# Fitting a helical minibinder to a plant diphosphoinositol-polyphosphate diphosphatase

This site asks one binder to satisfy two kinds of chemistry: an exposed loop rich in leucine, isoleucine and proline, and a neighboring patch where aromatic rings sit among positive charges. Burying the oily groups can pay, but stranding a polar group without water or a partner has a cost.

The target is a diphosphoinositol-polyphosphate diphosphatase from the flowering-plant group Pentapetalae: MSLVLDLEEDCDDHILLPPTNFYAVEHNCIYRSGFPQPTNFSFLNSLNLRSIIYLCPEPYPKANVEFLRINNINLFQFRIDGTKEVISSDIITEALRVIIDVRNHPVLIHCKRGKHRTGCLVGCLRKLQKWCLSDVVEEYKHFAGIKWRETDVKFLESFDVSCT

The starting binder has 83 residues and meets it mainly through helices 2 and 3: MLEEFKRVYEKILEIFEEFRDEGSARTYRRLKRALVKLAIAIIEEYGSGAMDSEEQEEALDLEEMIVELYKMGEERAEEVARQ

Folding the sequences together gives this model.
């Protein structure tokens, strides 16, 4: 297959900007990111999302709500305050039930920057998947970057997956 | 690799200036393609684990700048369409 043929197949109609901190947690099934803006909606549409898990306490912005309505995407909001020292394990358990239900896939998980609240939820998913704690914490720190929080690590260490 | 991404962003600013001045569809397409290619390259490098913690923070800042420049391009394109 020549480069010329590939270039013609990659026409301008596929120029789609991903949201910040975007990553496939599980390819074609589970994605994570920072807060999607209208500029990112064409990219999100290309993922064929069934649902979005929104972890912030604020109402989803009007533009985002309209995007979901037009594309028949289900919104699951779990209100987690970004300034709280302690994340509720009950809220995380409920969010995990949404994630493991394949009828909601593909699913996008996001908070404001895709670091702390998103990282805690994904980390708890990894515990359900039987990852050792050191790998769970390492993945959390990777996406939280220099701003990782000791309280989040303690939450991951203590989270009990047996209730899921 | 982060420094190369920053140099590419500076070149994209020149494309944006050209689009802002001329308003041509061709230049707008160039701007969008360049921004998206850079954003994807950053995401791939970030996900590979090749960056240290300080580089990761700078890379995320650069992603935010890319999104903002893309929005500015959309705003300019809307202005052109109204003419």
């Amino acid at each position: 297959m020549s480069l010329v043929l590939d270039l013609e197949e990659d026409c301008d109609d596929h120029i789609l900007l991903p949201p910040t901190n975007f990553y496939a947690v599980e390819h074609n099934c589970i994605y994570r990111s920072g807060f999607p803006q209208p500029t990112n909606f064409s990219f999100l549409n290309s993922l064929n999302l069934r649902s979005i898990i929104y972890l912030c306490p604020e109402p989803y912005p009007k533009a985002n709500v309209e995007f979901l309505r037009i594309n028949n995407i289900n919104l699951f909001q779990f209100r987690i305050d970004g300034t709280k020292e302690v994340i509720s394990s009950d809220i995380i358990t409920e969010a995990l039930r949404v994630i493991i239900d394949v009828r909601n896939h593909p699913v996008l998980i996001h908070c404001k920057r895709g670091k702390h609240r998103t990282g805690c939820l994904v980390g708890c998913l990894r515990k359900l998947q039987k990852w050792c704690l050191s790998d769970v914490v390492e993945e959390y720190k990777h996406f939280a970057g220099i701003k990782w929080r000791e309280t989040d690590v303690k939450f991951l260490e203590s989270f009990d997956v047996s209730c899921t | 690799m982060l420094e190369e991404f920053k140099r590419v962003y500076e070149k994209i600013l020149e494309i944006f200036e050209e689009f802002r001045d001329e308003g041509s569809a061709r230049t707008y397409r160039r701007l969008k393609r360049a921004l998206v290619k850079l954003a994807i390259a950053i995401i791939e490098e970030y996900g590979s684990g090749a960056m240290d913690s300080e580089e990761q923070e700078e890379a995320l800042d650069l992603e935010e700048m890319i999104v903002e420049l893309y929005k500015m391009g959309e705003e300019r394109a809307e202005e052109v369409a109204r003419q």

All structures here are models, and every verdict on binding is a prediction, not a measurement. Each round mutates the incumbent, the best design so far.

## Around the target's proline-rich loop

Round 1 tries L60S in binder helix 3, where the leucine rests against target N21. The predicted effect on binding is unfavorable. Serine only grazes target R113 and K115, and is probably too short to replace the packing against N21.

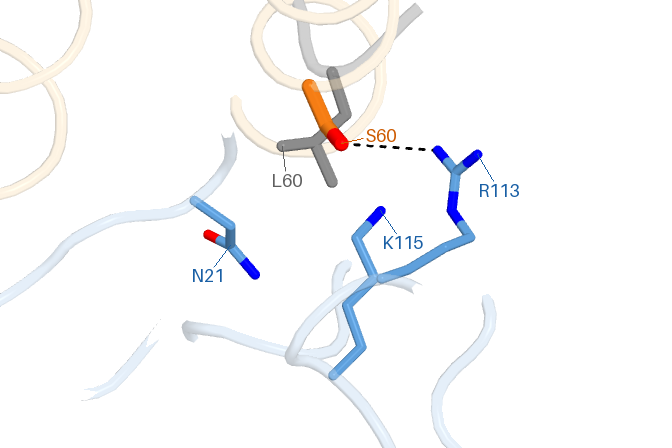
L60S beside target N21, R113 and K115, with the old side chain gray, the new one orange and target residues blue. Here and below, any dashes link polar atoms that lie close in one sampled model; the discussion ignores those that don't recur across predictions.

Round 2 makes A39V in helix 2, whose alanine lies against target P18. Predicted binding is far worse than the incumbent's. Valine reaches both L17 and P18 of the target, and new salt bridges form elsewhere, so the contacts do not explain the loss. A branched side chain may crowd this spot.

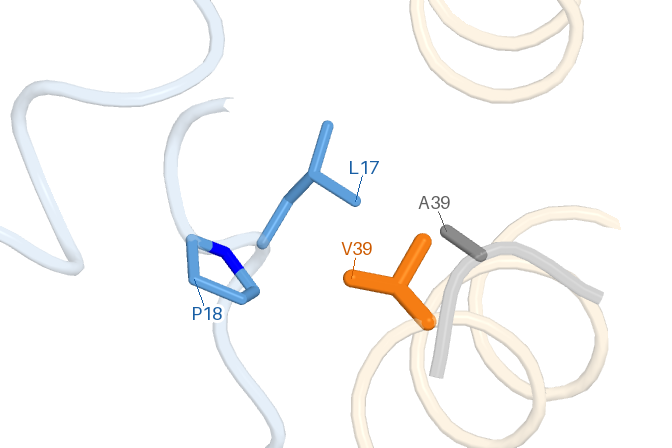
A39V with target L17 and P18.

## The H142 patch and its surroundings

Round 3 tests Q56V in helix 3, replacing a glutamine that hydrogen-bonds to target H142. In the model, binding comes out far stronger, and this design becomes the incumbent. Valine nestles against target H142 and G145, while binder V8 picks up target L3. A compact nonpolar group seems worth more here than a hydrogen bond from a flexible side chain, which must compete with water.

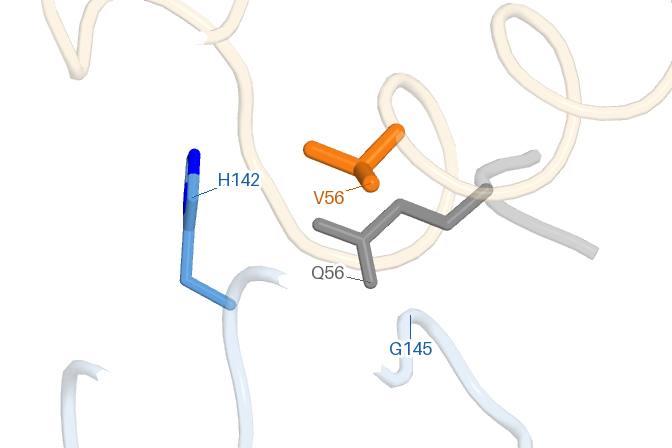
Q56V with target H142 and G145.

Round 4 introduces M51H in the loop between helices 2 and 3, where methionine just brushes target H142. The computed consequence for complex formation is a loss, so methionine stays. Histidine finds no lasting partner, and binder V8 and Y46 lose contacts, suggesting an indirect effect on how the helices sit.

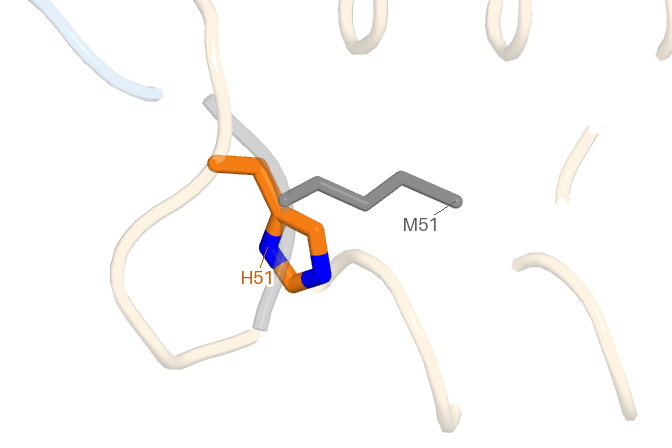
M51H, with no target residue close enough to draw.

Round 5 tries L38V in helix 2, at a leucine in marginal contact with target L3. The binder's predicted hold is essentially unchanged, and the incumbent stands. Neither the new valine nor binder V8 keeps contact with L3, which suggests that this end of the target contributes little.

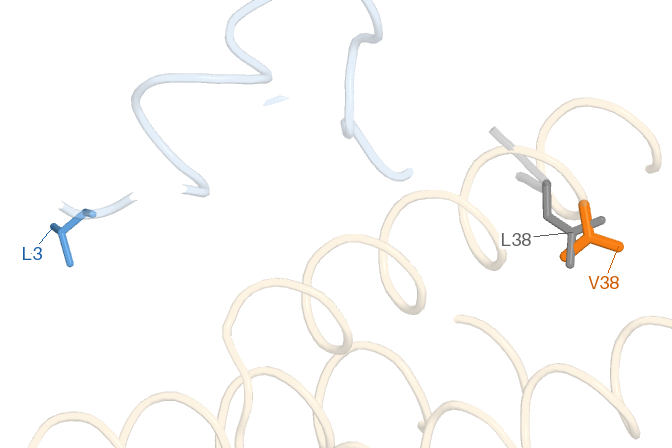
L38V near target L3.

Round 6 makes Y46V in helix 2. The tyrosine lies against target N21 and F143 and hydrogen-bonds to the backbone of F22, while its own backbone bonds to H142. Modelled binding is improved, and V46 joins V56 in the incumbent. Valine gives up N21 and F22 but keeps the F143 packing and the backbone bond. A smaller side chain may let the helix settle more comfortably.

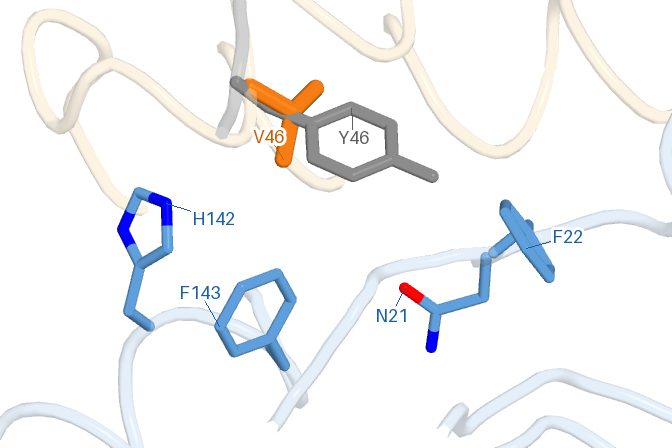
Y46V with target N21, F22, H142 and F143.

Round 7 tests G47E next door, where glycine scarcely reaches target Y23. The expected effect is unfavorable, and glycine is retained. Glutamate leans on Y23, as do binder I43 and V46, but binder V56 loses target H142 and binder E57 loses its hydrogen bond to the backbone of target I146. The added side chain may tilt the binder away from more valuable contacts.

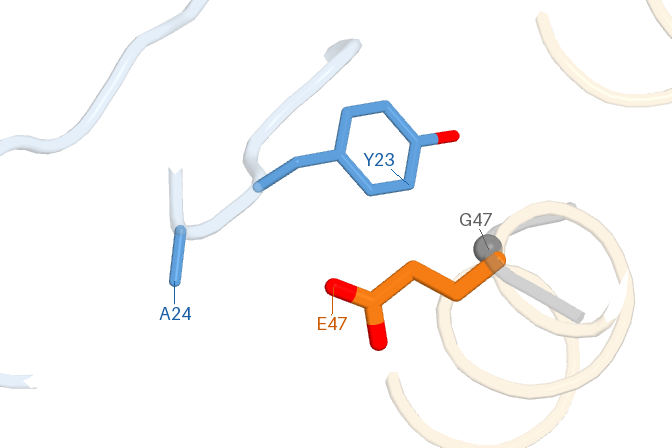
G47E with target Y23 and A24.

## Across the faces of helices 2 and 3

Round 8 combines E54D/E63D in helix 3. E54 skims target I146, while E63 rests on target T20 and hydrogen-bonds to the backbone of N21. Predicted binding is far worse than the incumbent's. Both aspartates preserve those contacts, though binder E57 loses its bond to I146. Shorter reach or aspartate's weaker preference for helices could be responsible, and neither mutation can be blamed individually.

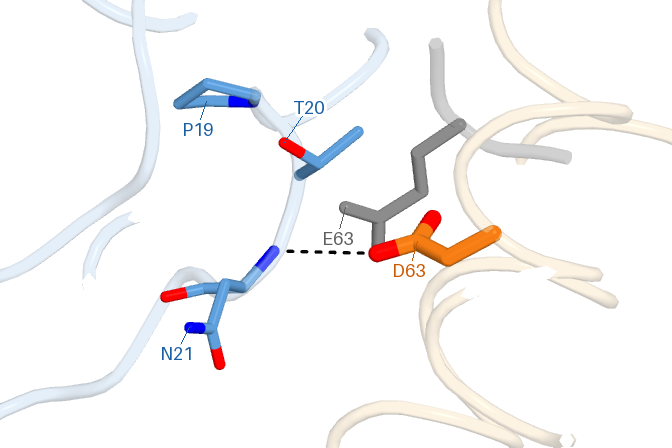
E63D with target P19, T20 and N21.

Round 9 tries V46F, where valine touches target F143 and its backbone bonds to H142. Binding comes out weaker in the model, so valine stays. Phenylalanine keeps both interactions and adds packing against H142, but binder V56 loses that histidine, and binder V36 and E57 also shed contacts. With tyrosine and phenylalanine both trailing valine, a ring is probably too bulky here.

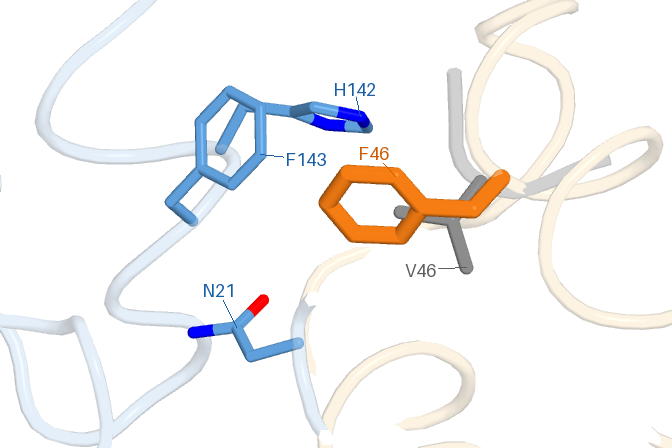
V46F with target N21, H142 and F143.

Round 10 makes S53G in helix 3, removing a serine that sits against target G145. The prediction shows no real difference in complex formation, and serine remains. Glycine only skirts target G145 and I146, so the serine's contact appears dispensable.

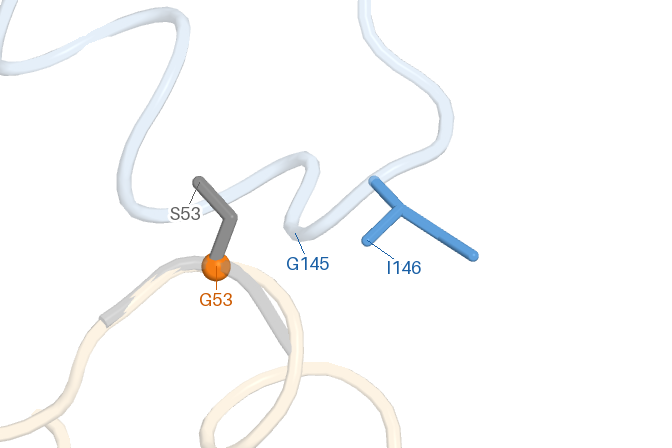
S53G with target G145 and I146.

Round 11 tests L60H, again replacing the leucine against target N21. The modelled hold on the target is about the same, and leucine is kept. Histidine hydrogen-bonds to N21 and lies against both it and K115, but the binder loses V56's contact with H142 and E57's bond to I146. Gains and losses plausibly cancel.

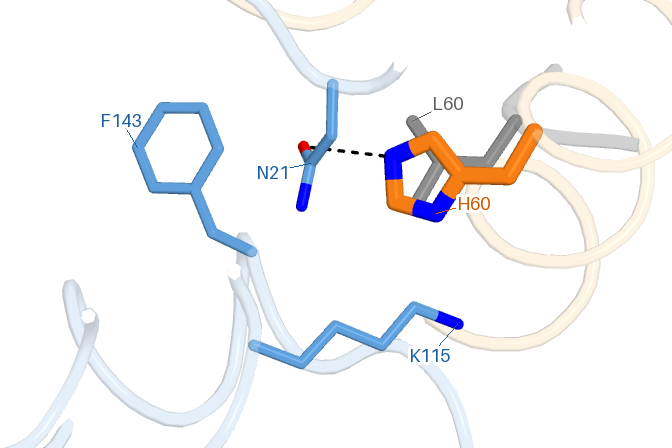
L60H with target N21, K115 and F143.

Round 12 introduces V56S, at the valine that covers target H142 and G145. Predicted binding is severely impaired, so valine is retained. Serine hardly reaches H142, and binder V46 and E57 lose their F143 packing and I146 hydrogen bond, respectively. Together with the glutamine result, this suggests that position 56 needs nonpolar bulk, and that smallness alone is not enough.

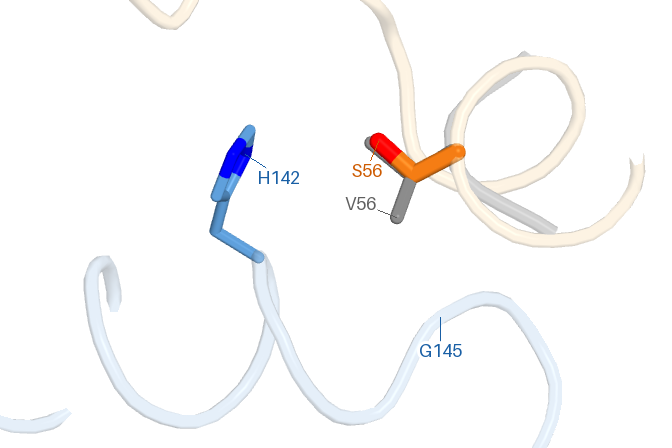
V56S with target H142 and G145.

## The I15 to N21 stretch

Round 13 tries K32S in helix 2, where lysine makes only glancing contact with target H14. The computed effect is neutral, leaving the incumbent in place. Serine has no consistent partner, and other contacts shift in both directions. The lysine likely contributes little.

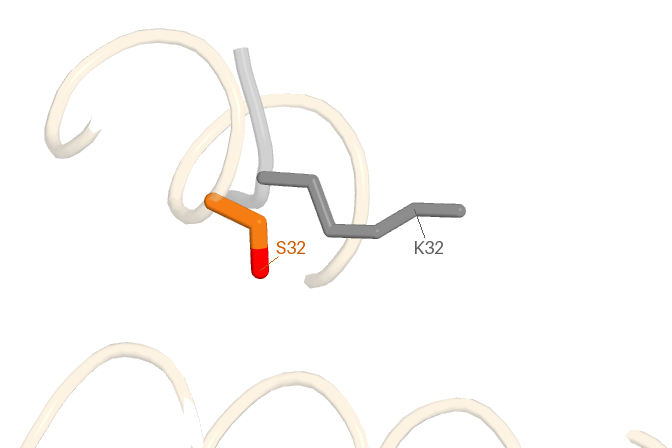
K32S, with no target residue close enough to draw.

Round 14 pairs V8T/Y70F. V8, in helix 1, touches target L5, while Y70, in helix 3, rests on target L17 and hydrogen-bonds to the backbone of I15. Predicted binding is better than the incumbent's, and both mutations are carried forward. Threonine makes no persistent target contact, whereas phenylalanine lies against I15 and L17. A wholly nonpolar ring may suit that oily surface, but the two mutations' contributions cannot be separated.

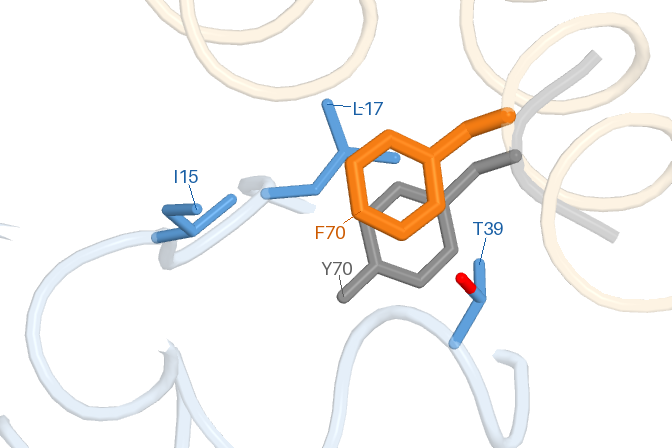
Y70F with target I15, L17 and T39.

Round 15 makes L60W at the leucine beside target N21. Binding comes out far weaker in the model, and leucine stays. Tryptophan spans target N21, R113 and K115, but binder V56 loses G145 and E57 loses its bond to I146. Position 60 seems to want medium size: serine falls short, leucine and histidine fit, and tryptophan probably pushes its neighbors off the target.

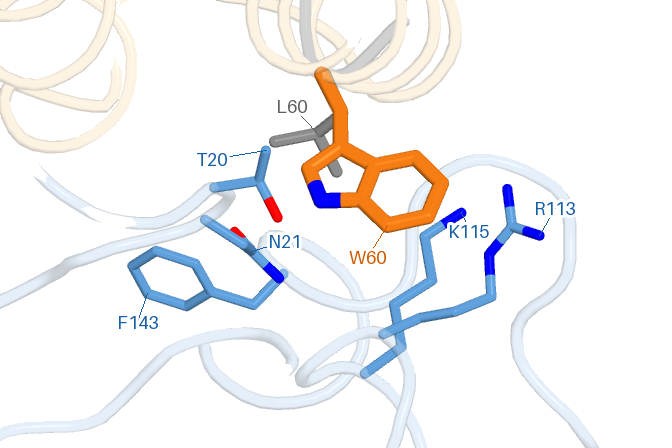
L60W with target T20, N21, R113, K115 and F143.

## The interface as a whole

The best design carries V8T/Y46V/Q56V/Y70F. It has a confidently modelled interface and is predicted to bind far better than the starting binder.

Its sequence is: MLEEFKRTYEKILEIFEEFRDEGSARTYRRLKRALVKLAIAIIEEVGSGAMDSEEVEEALDLEEMIVELFKMGEERAEEVARQ

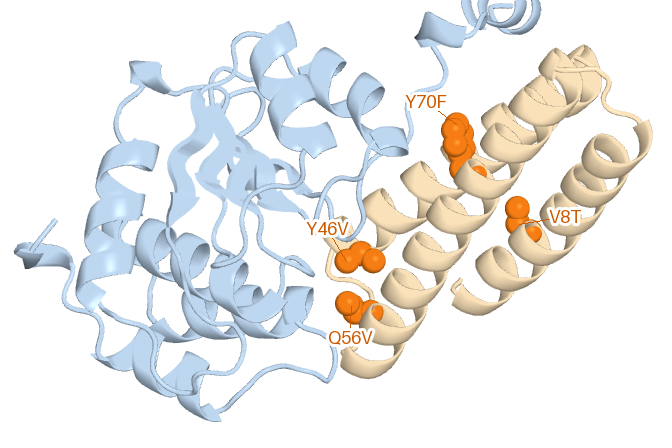
The final complex, with the target pale blue, the binder pale orange and side chains that differ from the start shown as orange spheres.

The predictions favor compact nonpolar side chains on the target's H142, F143 and G145 patch, with valine at binder position 56 giving the clearest gain and valine at 46 adding to it. Binder V36, I43, V67 and F70 cover the target's oily I15 to P18 stretch, although F70 was tested only alongside T8. Position 60 favors a medium-sized residue against target N21.

Polar contacts complete the modelled interface. Binder E57 forms salt bridges with target K115 and K147 and bonds to the I146 backbone, and E63 bonds to the N21 backbone. Binder R33, K71 and E74 pair with target D10, Q37 and T39, respectively. Positions 32, 38 and 53 tolerate the smaller residues tried.

The predictions argue against glutamine or serine at 56, aromatic rings at 46, serine or tryptophan at 60, valine at 39, glutamate at 47, histidine at 51, and shortening E54 and E63 together. On this target, they favor a close fit that preserves neighboring interactions over a larger side chain that simply touches more.